Student: The target is an antibiotic biosynthesis monooxygenase from Roseobacteraceae, possibly one domain of it: MQDTTQNHVMETVLFKLKDGVTTDAFLKAAEASVTYVENCSGFISRRLSGAAGTQWVETIEWASLADAEAASAGLAAAEGIGDFLAAVDETSVAMHHTQVQLSLR

The starting binder is a nanobody: QVQLQESGGGLVQAGGSLRLSCAASGSTAYLFSMGWYRQAPGKQRELVAVIRFGRTEYADSVKGRFTISRDNAKNTVYLQMDSLRPEDTAVYYCNARSWYEGLQEYWGQGTQVTVSS

Folding the sequences together gives this model.
């Protein structure tokens, strides 16, 4: 029986919001991303943490790197996603993909 | 790494049309912006048109004459240039931006567009 986490990838995105974007406005805009991401093939889990004026962190666990890449490639075309993506200071973004090696509950 | 390959430039009479293409290859899953800049002799490089997060932006000098589009399946951006004028003569550069491992910016080699009177 294969370990179900063998190919799992953690996508970690670090970013800041553009000046003037509030936490409430950003989270409202992020609602479109929730629907999109939850319906992507290979989606496992997501956490989004931060506050206006500080560092934000998003982590998404995917069943494979290919799943993470496919979701990213389709993101710009997702319905309603424009406000969510436009709220991010594009110069602040750092993104990493790492293989899940240990998972505890 | 992203590589950009441009095509479609050339010589055209004023009032004519050209279509530029720019194909992106490599780590393209995280491209959020693709577009075109141009640089005429003795002038600064300027934005012509860009698609960023599915939204288009045009320089005022080309609005109504140029149309940018993107084929997401091919990771290719197109610039349809209609009603060309001699002042559109420039080297046109494809530009792309990506969030893969930080903000990355990529440029093509440029393609010459020459509009004769």
């Amino acid at each position: 029986m294969q370990d179900t986490t063998q190919n799992h990838v953690m996508e970690t995105v670090l970013f800041k919001l553009k000046d003037g974007v509030t936490t409430d406005a950003f989270l409202k805009a992020a609602e479109a991303s929730v629907t999109y991401v939850e319906n992507c093939s290979g989606f496992i889990s997501r956490r989004l943490s931060g506050a206006a004026g500080t560092q934000w962190v998003e982590t998404i666990e995917w069943a494979s790197l290919a799943d993470a890449e496919a979701a990213s490639a389709g993101l710009a075309a997702a319905e309603g996603i424009g406000d969510f993506l436009a709220a991010v200071d594009e110069t602040s973004v750092a993104m990493h993909h790492t293989q899940v090696q240990l998972s505890l509950r | 790494q992203v590589q950009l390959q441009e095509s479609g430039g050339g010589l055209v009479q004023a009032g004519g049309s050209l279509r530029l293409s720019c194909a992106a290859s490599g780590s393209t899953a995280y491209l959020f912006s693709m577009g075109w800049y141009r640089q005429a002799p003795g002038k600064q490089r300027e934005l012509v048109a860009v698609i960023r997060f599915g939204r288009t932006e045009y320089a005022d000098s080309v609005k109504g004459r140029f149309t940018i589009s993107r084929d997401n399946a091919k990771n290719t951006v197109y610039l349809q240039m209609d009603s060309l004028r001699p002042e559109d003569t420039a080297v046109y550069y494809c530009n792309a931006r990506s969030w893969y491992e930080g903000l990355q910016e990529y440029w093509g080699q440029g393609t010459q567009v020459t509009v004769s009177s």

What is the site like?

Tutor: It spans a largely helical stretch of the target, from Glu69 to Thr91, and the neighboring strand around Met95. The starting nanobody has no reliable placement there. All structures and binding effects here come from computation, not measurement. Numbering runs sequentially along each chain, without an antibody scheme.

Student: Taking the start as the reference, what do the binder changes Ala29Tyr in CDR1 and Gly102Lys in CDR3 do?

Tutor: Predicted binding stays about the same. Tyr29 rests against target Glu69, while Lys102 only grazes target Val93 and Ala94. Neither change is kept.

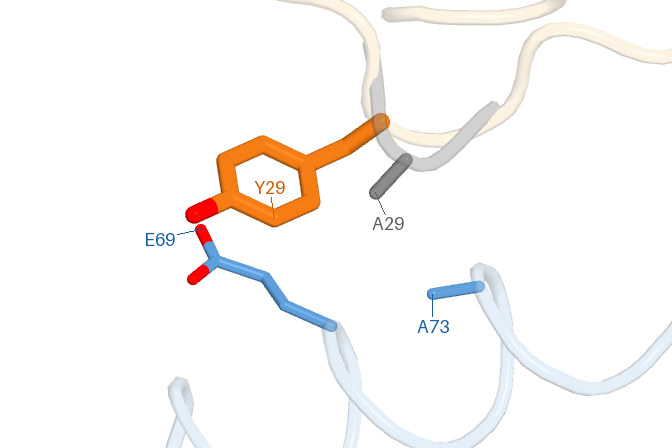
Binder change Ala29Tyr near target Glu69 and Ala73, with the old side chain gray, the new one orange and target residues blue. Throughout, dashed lines are the polar contacts of just the one model drawn; the text follows the consensus of the predictions, so the two can differ.

Student: And Glu57Asp in CDR2 with Leu103Pro in CDR3?

Tutor: This candidate is predicted to bind better and becomes the reference. Asp57 makes no lasting contact, and Pro103 just brushes target Thr91 and Val93. Proline may stiffen the loop, but such light contacts don't explain the gain, and neither change can be credited alone.

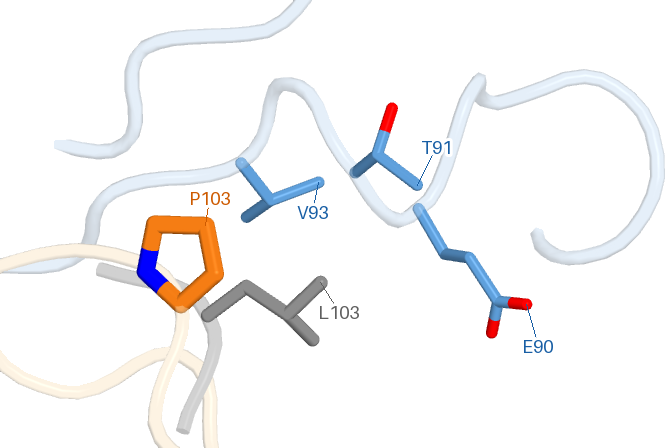
Binder change Leu103Pro beside target Glu90, Thr91 and Val93.

Student: What about Phe32Thr in CDR1 and Phe53Met in CDR2?

Tutor: Together they are predicted to destabilize the complex greatly. Phe32 grazes target Glu90 in the reference, and Phe53 lies against target Leu85. With both rings gone the binder cannot be placed reliably, perhaps for lack of hydrophobic surface.

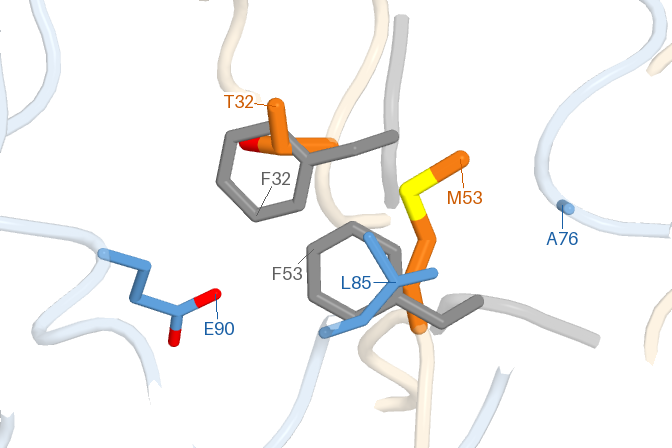
Binder changes Phe53Met and Phe32Thr near target Ala76, Leu85 and Glu90.

Student: How do Phe53Gly and Thr56Pro in CDR2 fare with Gln104His in CDR3?

Tutor: The candidate is far more likely to bind, by the model, and all three carry forward. Where Phe53 meets target Leu85, Gly53 instead makes a backbone-to-backbone hydrogen bond with target Gly82. Pro56, like the threonine, has no lasting contact, and His104 comes just within reach of target Val93.

Binder Phe32 now packs against target Ser72 and Leu75, and Ala29 trades a hydrogen bond to target Ser72 for packing on Ala73. Binder Trp99 loses hydrogen bonds to the target backbone at Glu90 and Met95. Removing the ring may let the loops settle closer, though the changes share the credit.

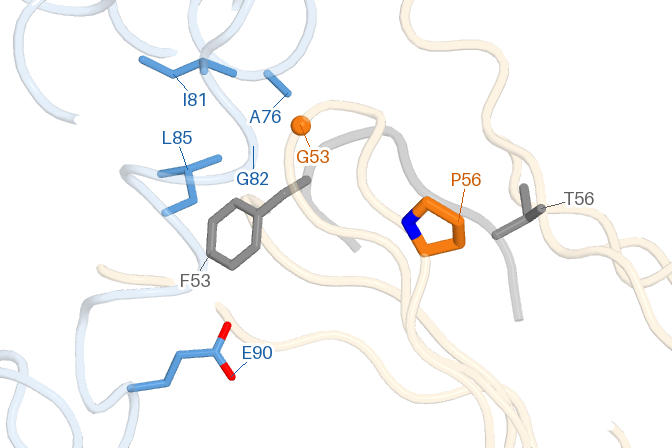
Binder changes Phe53Gly and Thr56Pro with target Ala76, Ile81, Gly82, Leu85 and Glu90.

Student: What does Phe32Tyr do alone?

Tutor: It is predicted to bind much worse. Phe32 nestles against target Ser72, Leu75 and Leu85, whereas Tyr32 contacts and hydrogen-bonds to target Glu90. Binder Arg97 gains a salt bridge to that glutamate, but Ser33 loses its hydrogen bond there. The hydroxyl probably suits the leucine patch poorly, and the new polar contacts don't compensate.

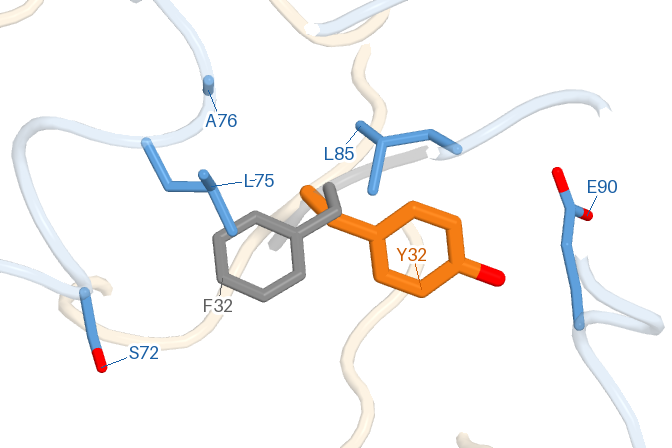
Binder change Phe32Tyr among target Ser72, Leu75, Ala76, Leu85 and Glu90.

Student: Suppose Tyr30Ile, Gly53His and Glu101Arg go in, one per loop?

Tutor: By the model, that candidate is much less likely to bind, and its placement is uncertain. It gives up the Tyr30 ring lying across target Ser72, Met95 and His97, along with the glycine that bonds to target Gly82. Glu101 has no stable contact to lose, but the blame cannot be divided.

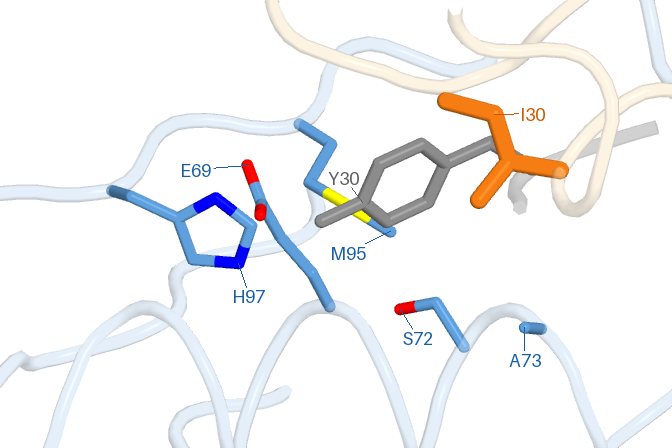
Binder change Tyr30Ile near target Glu69, Ser72, Ala73, Met95 and His97.

Student: And Gly53Ala by itself?

Tutor: That single methyl group is predicted to destabilize the complex severely, leaving no dependable pose. The close backbone approach to target Gly82 may leave no room for a side chain, or the loop may need a conformation that glycine adopts most easily.

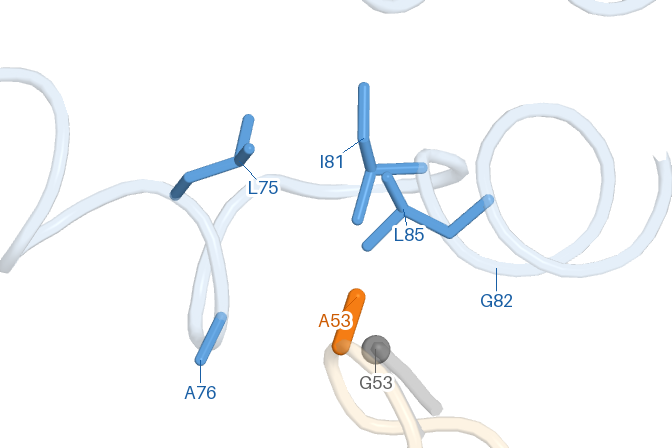
Binder change Gly53Ala with target Leu75, Ala76, Ile81, Gly82 and Leu85.

Student: What happens with Arg97Leu in CDR3?

Tutor: It is predicted to stabilize the complex, giving a new reference. Both side chains pack against target Glu90, and the arginine has no salt bridge there to forfeit. With leucine, binder Glu101 gains a backbone hydrogen bond with target Met95, and Pro103 packs on target Thr91. The shorter side chain plausibly helps CDR3 lie along the strand.

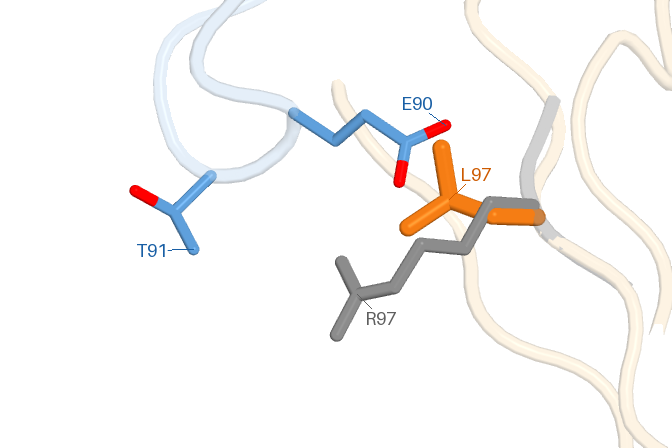
Binder change Arg97Leu beside target Glu90 and Thr91.

Student: How about Tyr30Leu with Arg52Ala and Arg55Phe in CDR2?

Tutor: Predicted binding is far worse, with no trustworthy placement. In the reference, Arg52 forms a salt bridge with target Glu90 and Arg55 another with target Asp83, and both pack along the helix at Ala86. Losing both charges and the Tyr30 ring could well explain it, though their shares are unknown.

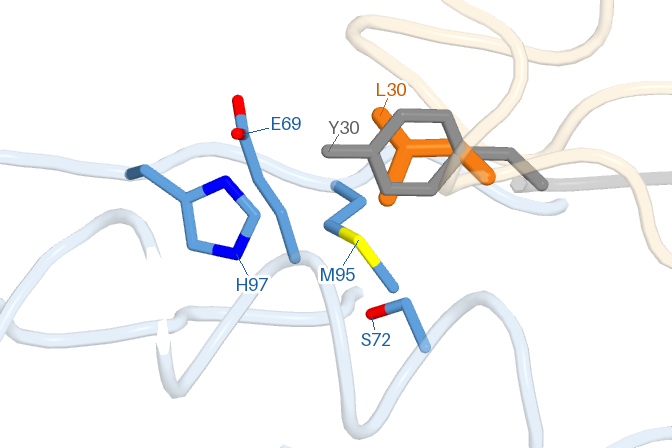
Binder change Tyr30Leu near target Glu69, Ser72, Met95 and His97.

Student: What of Tyr30Phe, Gly53Phe and Glu101Gly?

Tutor: The model makes this candidate far less likely to bind. The pose shifts, with Phe30 adding target Leu65, Ala68 and Glu69 to the tyrosine's partners. Phe53 meets target Ala76 and Leu85 in place of the bond to Gly82. Gly101 keeps the backbone bond to target Met95 but loses the packing on His96. Binder Phe32 also leaves target Ser72 and Leu75, so the added contacts may come at the cost of better ones.

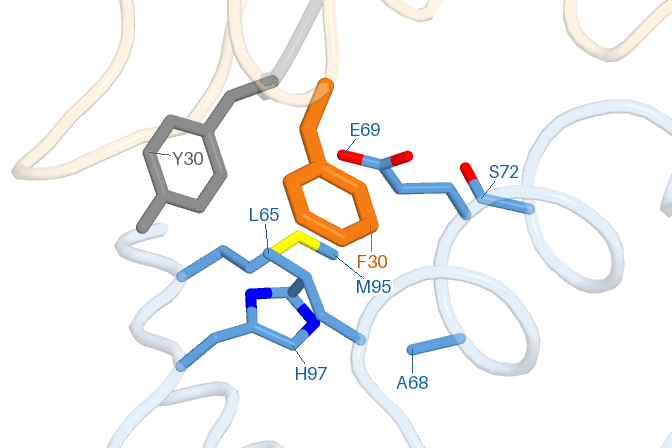
Binder change Tyr30Phe with target Leu65, Ala68, Glu69, Ser72, Met95 and His97, the old binder overlaid on the new pose.

Student: And Tyr30Phe paired with Pro103Leu?

Tutor: The pair is predicted to destabilize the complex markedly. Phe30 touches target Glu69 and Ser72 but misses the tyrosine's partners Met95 and His97. Pro103 sits against target Thr91 and Val93, whereas Leu103 merely skims Glu90 and Thr91. Both loosen contact on the strand side, so either could be responsible.

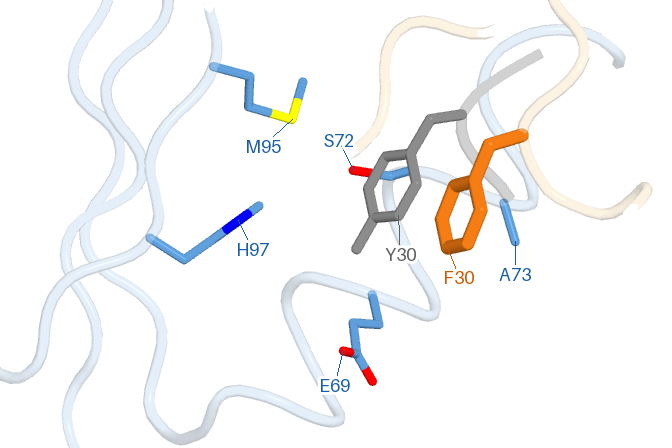
Binder change Tyr30Phe near target Glu69, Ser72, Ala73, Met95 and His97.

Student: What do Leu31Arg in CDR1 and Tyr100Asp in CDR3 bring?

Tutor: A candidate predicted to bind far worse, with an uncertain pose. Leu31 hardly reaches target Ala76, while Tyr100 packs against target His97. Replacing that ring with a small acid may cost packing, but the arginine could also disturb its own loop.

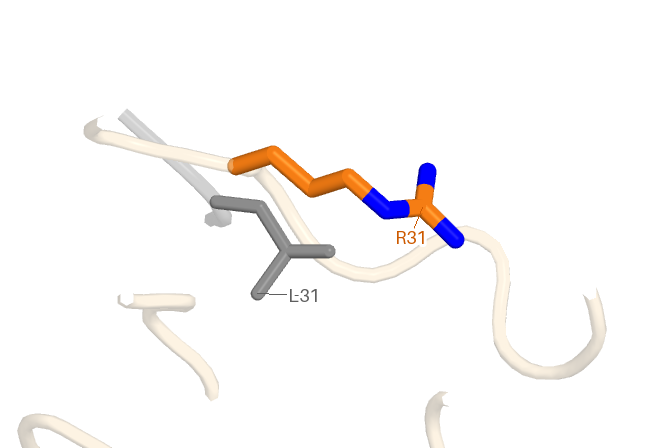
Binder change Leu31Arg, with no target residue near enough to draw.

Student: Then Leu31Ile, Gly53Phe and Leu97Arg?

Tutor: Binding becomes much less likely, by the model, and no clear pose emerges. Position 31 has only its faint contact with target Ala76 at stake. The other changes put a side chain back at the approach to target Gly82 and restore the less favored arginine beside Glu90, making them the likelier causes.

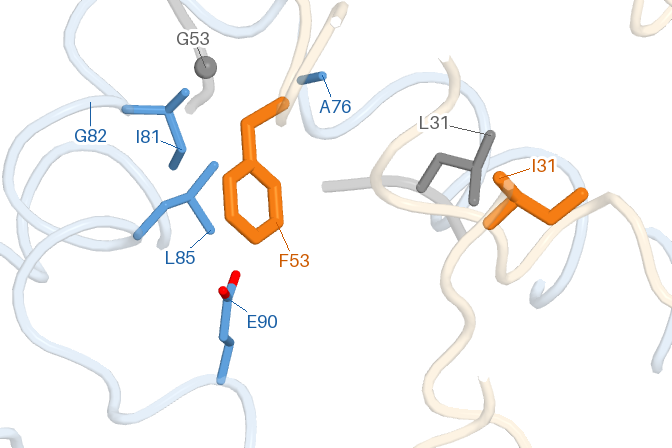
Binder changes Gly53Phe and Leu31Ile with target Ala76, Ile81, Gly82, Leu85 and Glu90.

Student: How does the combination of Arg52His, Gly53Leu and Tyr100Phe do?

Tutor: It is predicted to destabilize the complex substantially. His52 makes a hydrogen bond to target Glu90 instead of a salt bridge, Leu53 exchanges the Gly82 bond for packing on target Leu85, and Phe100 leaves target His97 to graze Met95. Binder Tyr30 and Phe32 lose target Ser72, while Ala29 and Tyr30 pick up Glu69, suggesting that CDR1 slides out of place.

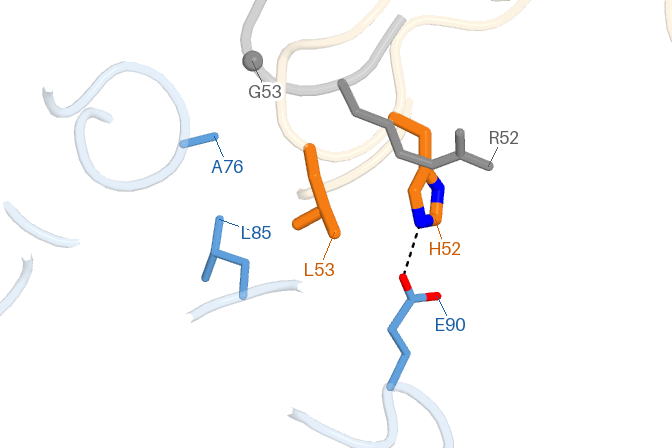
Binder changes Arg52His and Gly53Leu near target Ala76, Leu85 and Glu90, the old binder overlaid on the new pose.

Student: What about Arg52Gln alone?

Tutor: The prediction is for much worse binding. Gln52 still packs on target Leu85 and Ala86, hydrogen-bonds to the Leu85 backbone, and avoids the arginine's like-charge encounter with target Lys18. But the salt bridge to target Glu90 is gone, and a new hydrogen bond there from binder Trp99 doesn't make up for it. The bridge seems to outweigh the repulsion.

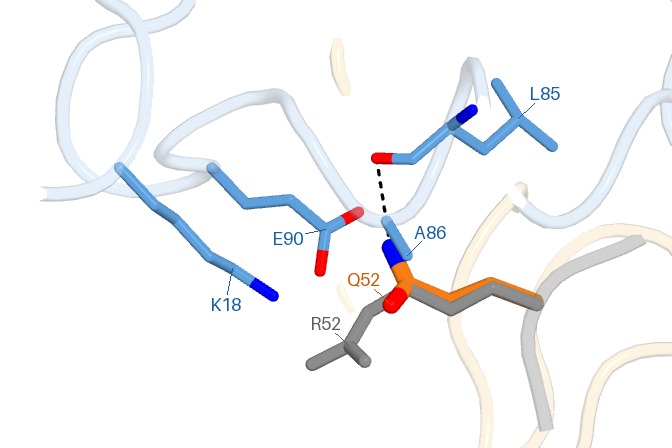
Binder change Arg52Gln with target Lys18, Leu85, Ala86 and Glu90.

Student: And Ser33Lys in CDR1?

Tutor: It is predicted to bind about as well, so the reference stands. Serine's hydrogen bond to target Glu90 becomes a salt bridge with some packing, but binder Gly53 loses its bond to target Gly82. The gain and loss may cancel.

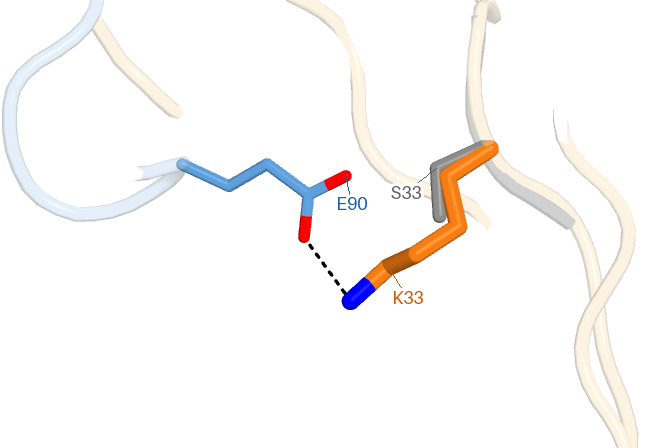
Binder change Ser33Lys beside target Glu90.

Student: Which candidate comes out best overall?

Tutor: The one carrying Phe53Gly, Thr56Pro, Glu57Asp, Arg97Leu, Leu103Pro and Gln104His. It has a confidently modelled interface and is predicted to bind far better than the start: QVQLQESGGGLVQAGGSLRLSCAASGSTAYLFSMGWYRQAPGKQRELVAVIRGGRPDYADSVKGRFTISRDNAKNTVYLQMDSLRPEDTAVYYCNALSWYEGPHEYWGQGTQVTVSS

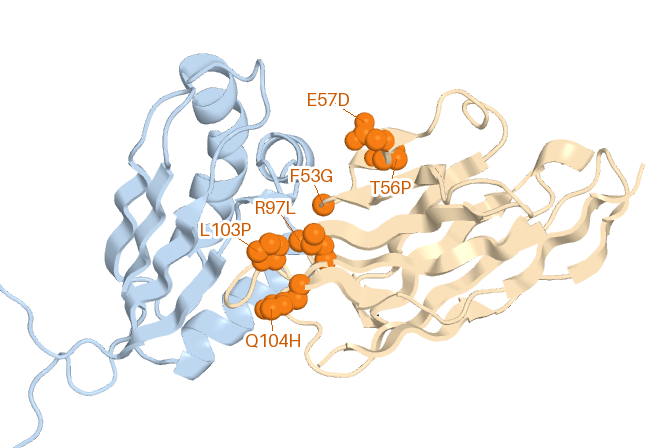
The whole final complex, with the target pale blue, the binder pale orange and side chains that differ from the start as orange spheres.

Student: So what does this target want from a binder?

Tutor: Single changes give the clearest lessons. The predictions favor binder Phe32 against target Leu75 and Leu85, Arg52 paired with target Glu90, Gly53 close to target Gly82, and leucine over arginine at binder position 97. Serine and lysine serve about equally at binder position 33.

They also favor keeping Tyr30 and Tyr100 against target His97, Arg55 at target Asp83, and Pro103 at target Thr91 and Val93, though these are only changed in combinations. Binder Trp99, never varied, covers target Val13, Leu85, Val88 and Val93, and its backbone joins that of Glu101 in bonding to target Met95.

The predictions argue against a side chain at binder position 53, a hydroxyl on the ring at 32, and losing the positive charge at 52. They show no benefit from extra salt bridges to target Glu90 when other contacts are given up in exchange.